# Shaping a nanobody against a NIPSNAP protein

A tryptophan in a loop just beyond a helix is the most distinctive residue of this site, a broad aromatic ring among lysines and arginines. The target is a NIPSNAP protein from Gracilibacillus orientalis, possibly a single domain of it, and the binder is a nanobody.

Target sequence: MIYRRKMYNVDPSILDDFNEHFNKTLLPTQLKYGSRLVGRWMTKKDNGIMEIFAIWEYDNYENYEIIENKVKSDEEHVKRVQNWHKKNGWKRKTQRNIL

Starting nanobody: QVQLQESGGGLVQAGGSLRLSCAASGSISRLLGIGWYRQAPGKQRELVAHSTDDGITNYADSVKGRFTISRDNAKNTVYLQMNSLKPEDTAVYYCNAEKLDDDLFPDEYWGQGTQVTVSS

Every structure here, and every verdict on binding, comes from computation rather than measurement. Numbering runs sequentially along each chain, without an antibody scheme. Each candidate is built on and compared with the template, the best design so far.

At the outset, binder L47, H50 and N58 surround that tryptophan, target W90. Binder R30 and L32 in CDR1, with L100, L104 and P106 in CDR3, lie along the target helix bearing V78, V81, Q82 and H85. CDR3 also reaches the target strand carrying R4, K6 and Y8.

## D to S at position 102

The variant with D to S at position 102 is predicted to bind worse. This CDR3 aspartate only grazes target K72, and the serine candidate cannot be placed reliably. So faint a contact hardly explains the loss, though a negative charge may help near the lysine.

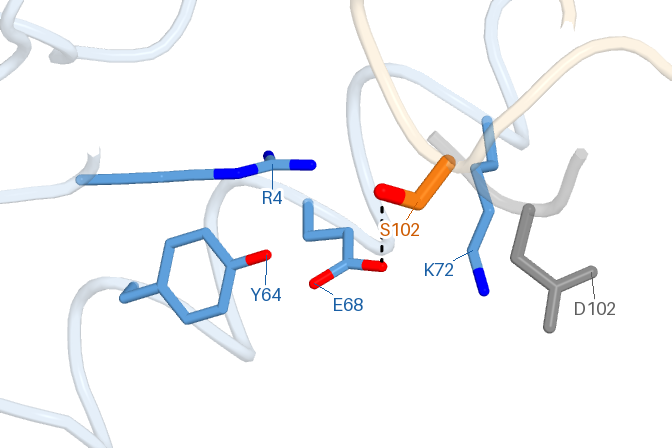
D to S at position 102 near target R4, Y64, E68 and K72, with the old side chain gray, the new one orange and target residues blue. Only one of the repeated predictions is pictured each time, with dashes for its possible hydrogen bonds; a bond that most other predictions lack is treated as absent in the text.

## L to F at position 32

With L to F at position 32, predicted binding deteriorates. The CDR1 leucine rests against target Q82 and H85, whereas phenylalanine yields no trustworthy complex. A rigid ring may fit poorly against this helix.

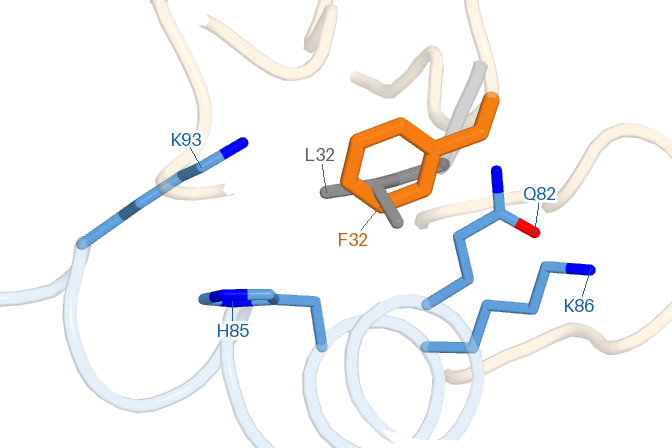
L to F at position 32, with target Q82, H85, K86 and K93.

## D to T at position 54

D to T at position 54 comes out roughly neutral for predicted affinity. Either residue at this CDR2 position just brushes target K86, while binder T52 gains contact with that lysine. The charge seems dispensable here, and the template keeps its aspartate.

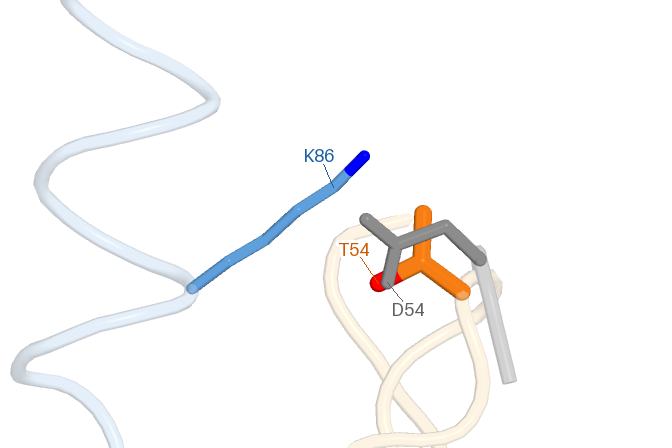
D to T at position 54, with target K86.

## L to I at position 31

Modelled binding after L to I at position 31 is about the same. In CDR1, leucine skims target Q82 and K86, and isoleucine only Q82. Binder T52 picks up target K86 and binder F105 picks up target T94, but the salt bridge from binder E98 to target K93 goes. These changes may offset one another, and the swap is not kept.

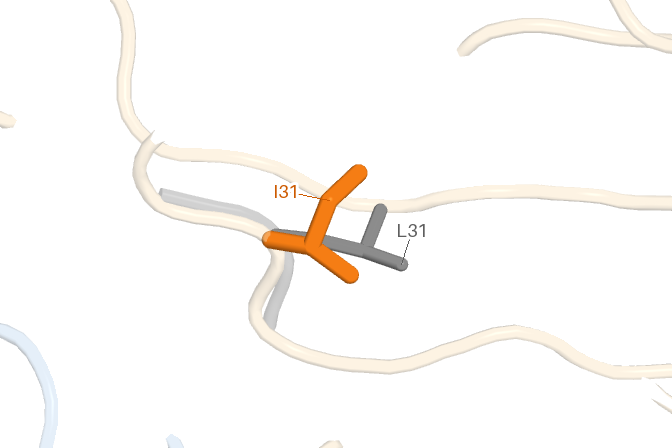
L to I at position 31, with no target residue close enough to draw.

## L to F at position 104

L to F at position 104 reduces expected binding. The CDR3 leucine makes a hydrophobic contact with target V78, and with phenylalanine no dependable binding mode emerges. Both are greasy, so shape or size is the likelier problem.

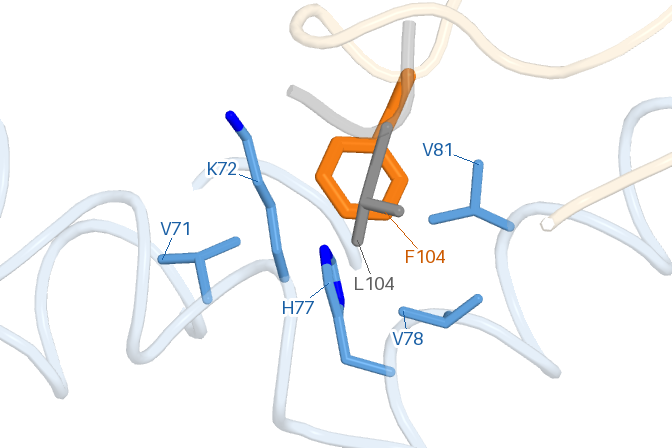
L to F at position 104, with target V71, K72, H77, V78 and V81.

## L to A at position 32

L to A at position 32 weakens predicted binding. The candidate finds no convincing position on the target. A methyl group presumably cannot cover target Q82 and H85 as leucine does.

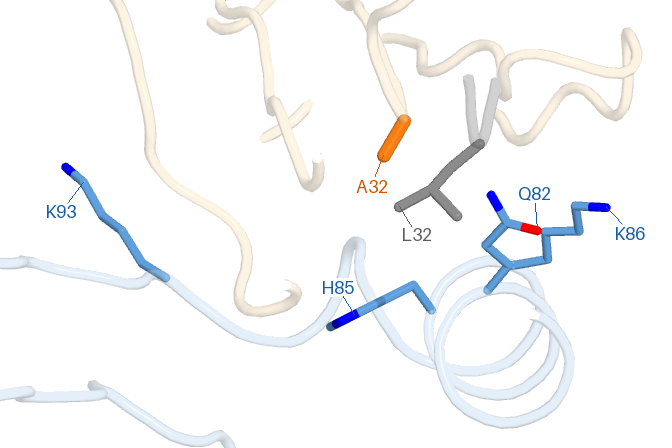
L to A at position 32, with target Q82, H85, K86 and K93.

## L to K at position 32

The variant with L to K at position 32 is expected to bind less well. Leucine's packing on target Q82 and H85 gives way to an uncertain placement. Lysine has the length, but it lacks the branching and would bring positive charge near target K86.

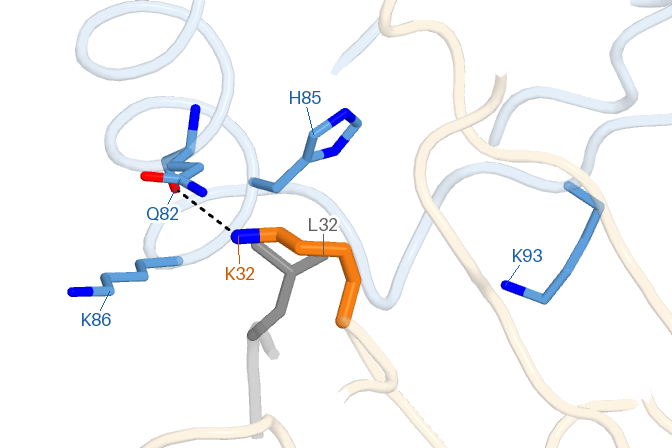
L to K at position 32, with target Q82, H85, K86 and K93.

## F to V at position 105

With F to V at position 105, predicted binding improves, and this candidate becomes the template. The CDR3 phenylalanine lies against target K6 and Y8, while valine holds no consistent contact. Elsewhere, binder H50 gains target K93. The contacts alone don't account for the gain; perhaps a smaller side chain lets the loop settle more easily.

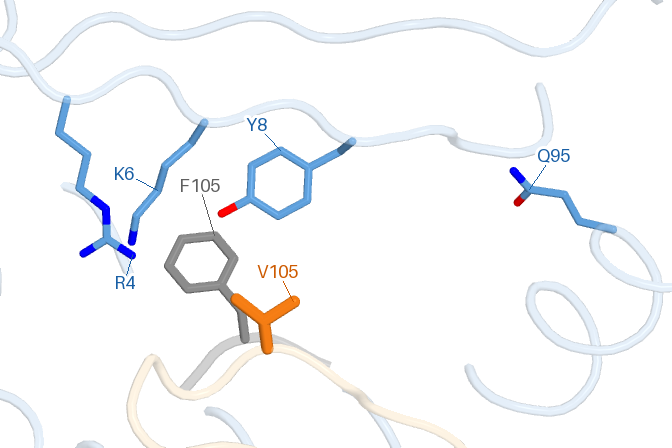
F to V at position 105, with target R4, K6, Y8 and Q95.

## L to A at position 32, alongside V105

On this template, L to A at position 32 is computed to lower affinity sharply. Leucine still sits on target Q82 and H85, and alanine again leaves the complex ill-defined. The CDR3 change has evidently not eased the need for that packing.

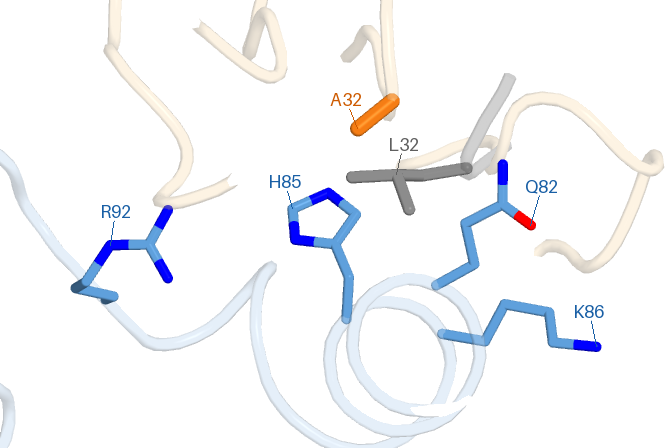
L to A at position 32, with target Q82, H85, K86 and R92.

## P to H at position 106

Predicted binding after P to H at position 106 is much weaker. The proline nestles against target H85 and R92, and the histidine candidate has no reliable placement. Proline also restricts the backbone, so the swap may cost CDR3 both a contact surface and its shape.

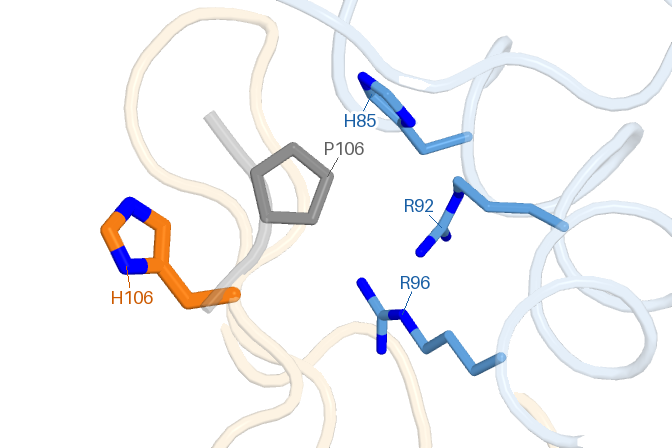
P to H at position 106, the variant laid onto the earlier design's pose, with target H85, R92 and R96.

## D to E at position 103

D to E at position 103 raises expected binding and is carried forward. The CDR3 aspartate forms a salt bridge with target R4, close to the like charge of target E68. Glutamate keeps both relationships, but also lies against target K6 and hydrogen-bonds to target Y64. One extra methylene apparently brings new partners within reach of the same charge.

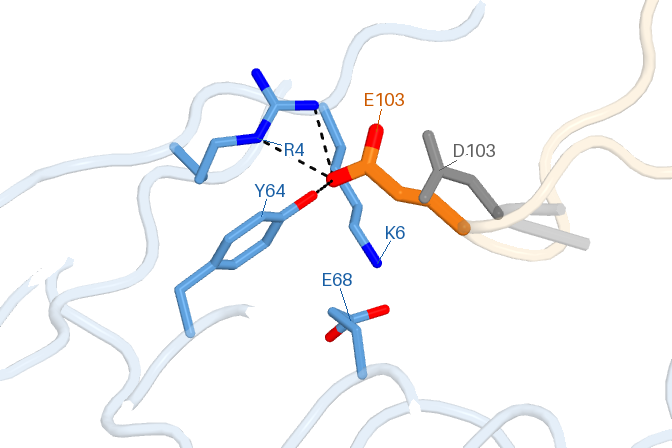
D to E at position 103, with target R4, K6, Y64 and E68.

## L to N at position 31, T to S at 52 and D to L at 53

Together, L to N at position 31, T to S at 52 and D to L at 53 greatly weaken predicted binding. In the template, the backbone of binder L31 hydrogen-bonds to target Q82, while in CDR2 T52 touches target K86 and D53 forms a salt bridge with it. None of the replacements keeps a stable contact, and the nanobody docks differently. Losing hold of K86 is a plausible cause, but no single swap can be blamed.

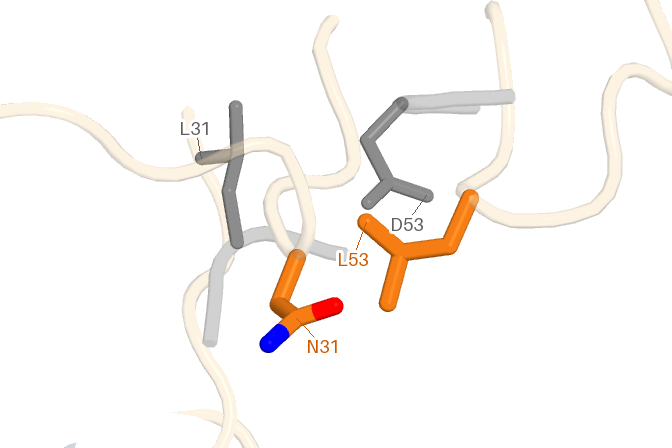
D to L at position 53 and L to N at 31, the old binder laid onto the new pose, with no target residue close enough to draw.

## L to S at position 32

The variant with L to S at position 32 is predicted to bind far worse. Without leucine on target Q82 and H85, the model reaches no credible arrangement. Serine is short like alanine and polar too, so it probably leaves the same surface uncovered.

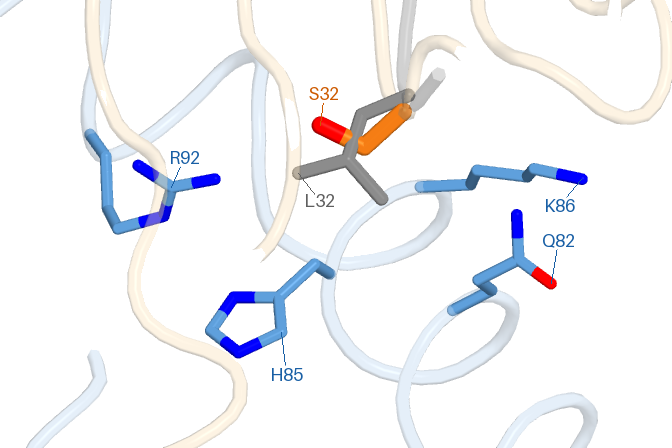
L to S at position 32, the variant laid onto the earlier design's pose, with target Q82, H85, K86 and R92.

## L to F at position 32, alongside E103 and V105

With L to F at position 32 on this template, modelled binding deteriorates badly. The ring keeps leucine's partners, target Q82 and H85, and adds K86, but the nanobody shifts. Binder L104 gains target K72, while binder R30 loses target V78 and binder L47 and H50 lose target K93. The extra bulk seems to be accommodated at the expense of the wider interface. Since smaller, charged and aromatic replacements all fare worse, this spot appears to suit leucine's particular size and shape.

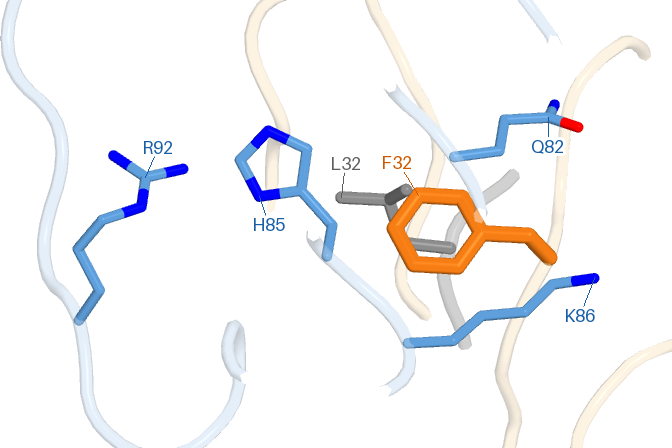
L to F at position 32, with target Q82, H85, K86 and R92.

## H to V at position 50, E to M at 98 and E to D at 108

The combination of H to V at position 50, E to M at 98 and E to D at 108 enhances predicted affinity, and all three enter the template. In CDR2, valine keeps histidine's contact with target W90 but not with K93. In CDR3, position 98 trades salt bridges with target R92, K93 and R96 for packing on H85 and W90, and position 108 moves its salt bridge and packing from target R96 to K93.

The nanobody shifts as well. Framework Y37 now hydrogen-bonds to the backbone of target W90 and leans on K93, and binder L32 exchanges target H85 for K86. Binder R30 leaves target V78, and binder L47 leaves K93. Nonpolar surface around the target's rings may be worth more than the lost ion pairs, though the credit belongs to the set.

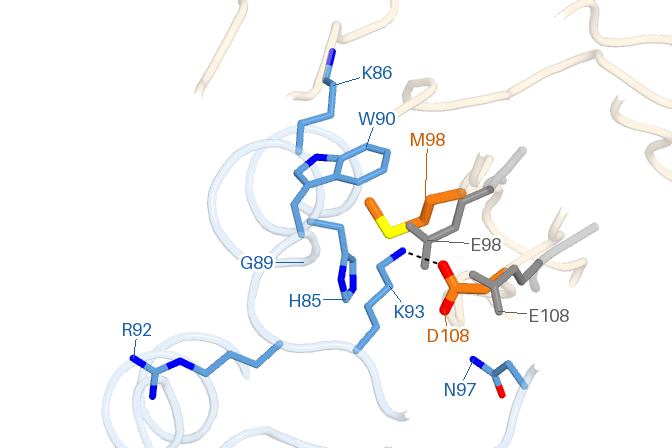
E to M at position 98 and E to D at 108, with target H85, K86, G89, W90, R92, K93 and N97.

## G to I at position 33

Computed binding after G to I at position 33 is stronger, so isoleucine joins the template. The CDR1 glycine scarcely reaches target W90, whereas isoleucine presses against both W90 and K86. Binder N58 also regains W90, although binder M98 loses it and binder D108 no longer packs against target K93. The branched side chain probably fills a gap between the tryptophan ring and the lysine's hydrocarbon stem.

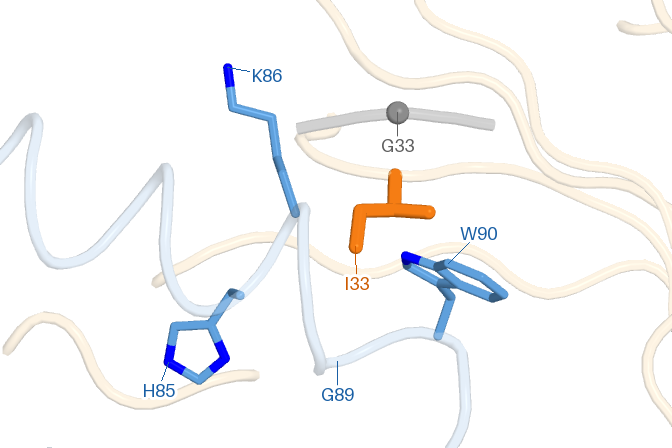
G to I at position 33, with target H85, K86, G89 and W90.

## I to S at position 33

I to S at position 33 steeply reduces expected binding. Serine retains neither of isoleucine's contacts with target K86 and W90. Binder Y37 and N96 also lose their packing on target K93, and binder E103 its packing on K6. Together with the glycine comparison, this argues for nonpolar bulk here, so the template keeps isoleucine.

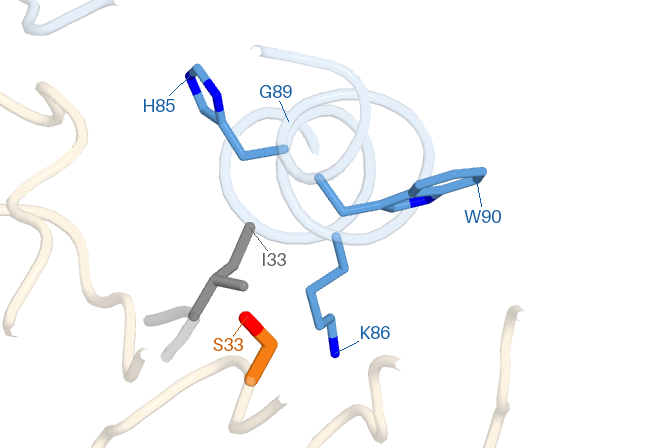
I to S at position 33, with target H85, K86, G89 and W90.

## What this target wants from a binder

The best design carries G to I at position 33, H to V at 50, E to M at 98, D to E at 103, F to V at 105 and E to D at 108. It is predicted to bind far better than the starting nanobody, with a confidently modelled interface.

Final nanobody: QVQLQESGGGLVQAGGSLRLSCAASGSISRLLIIGWYRQAPGKQRELVAVSTDDGITNYADSVKGRFTISRDNAKNTVYLQMNSLKPEDTAVYYCNAMKLDDELVPDDYWGQGTQVTVSS

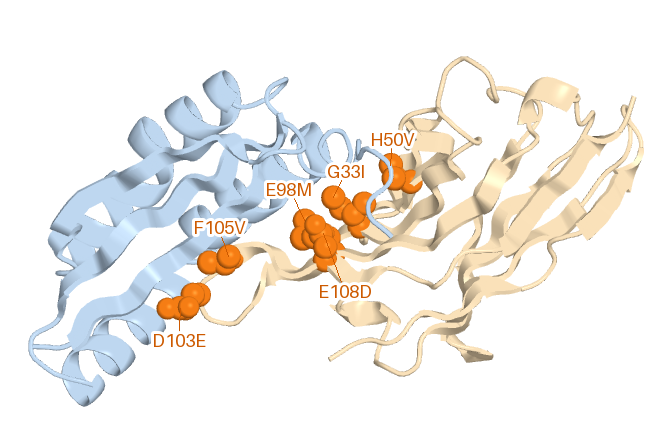
The whole final complex, with the target pale blue, the binder pale orange and side chains that differ from the start as orange spheres.

The predictions favor a largely aliphatic cover for target W90 and the neighboring helix. Binder I33, L47 and V50, joined by N58, surround the tryptophan, and Y37 hydrogen-bonds to its backbone. Along the helix, binder L32 meets Q82 and K86, L100 meets Q82 and H85, M98 meets H85, and L104 meets V78 and V81. Compact residues suit the next stretch of CDR3: in the final complex V105 does touch target K6 and Y8, and P106 rests on Y8 and H85.

Around this packing, the models favor acids that reach the target's basic residues: binder E103 for R4, D53 and D54 for K86, and D108 for K93. The longer glutamate is preferred at 103, while the charge at 54 appeared optional when tested.

The predictions argue against phenylalanine at binder positions 32, 104 and 105, small or positively charged residues at 32, glycine or serine at 33, serine at 102 and histidine at 106. They also discourage the joint change at 31, 52 and 53 that gives up the CDR2 contacts with target K86.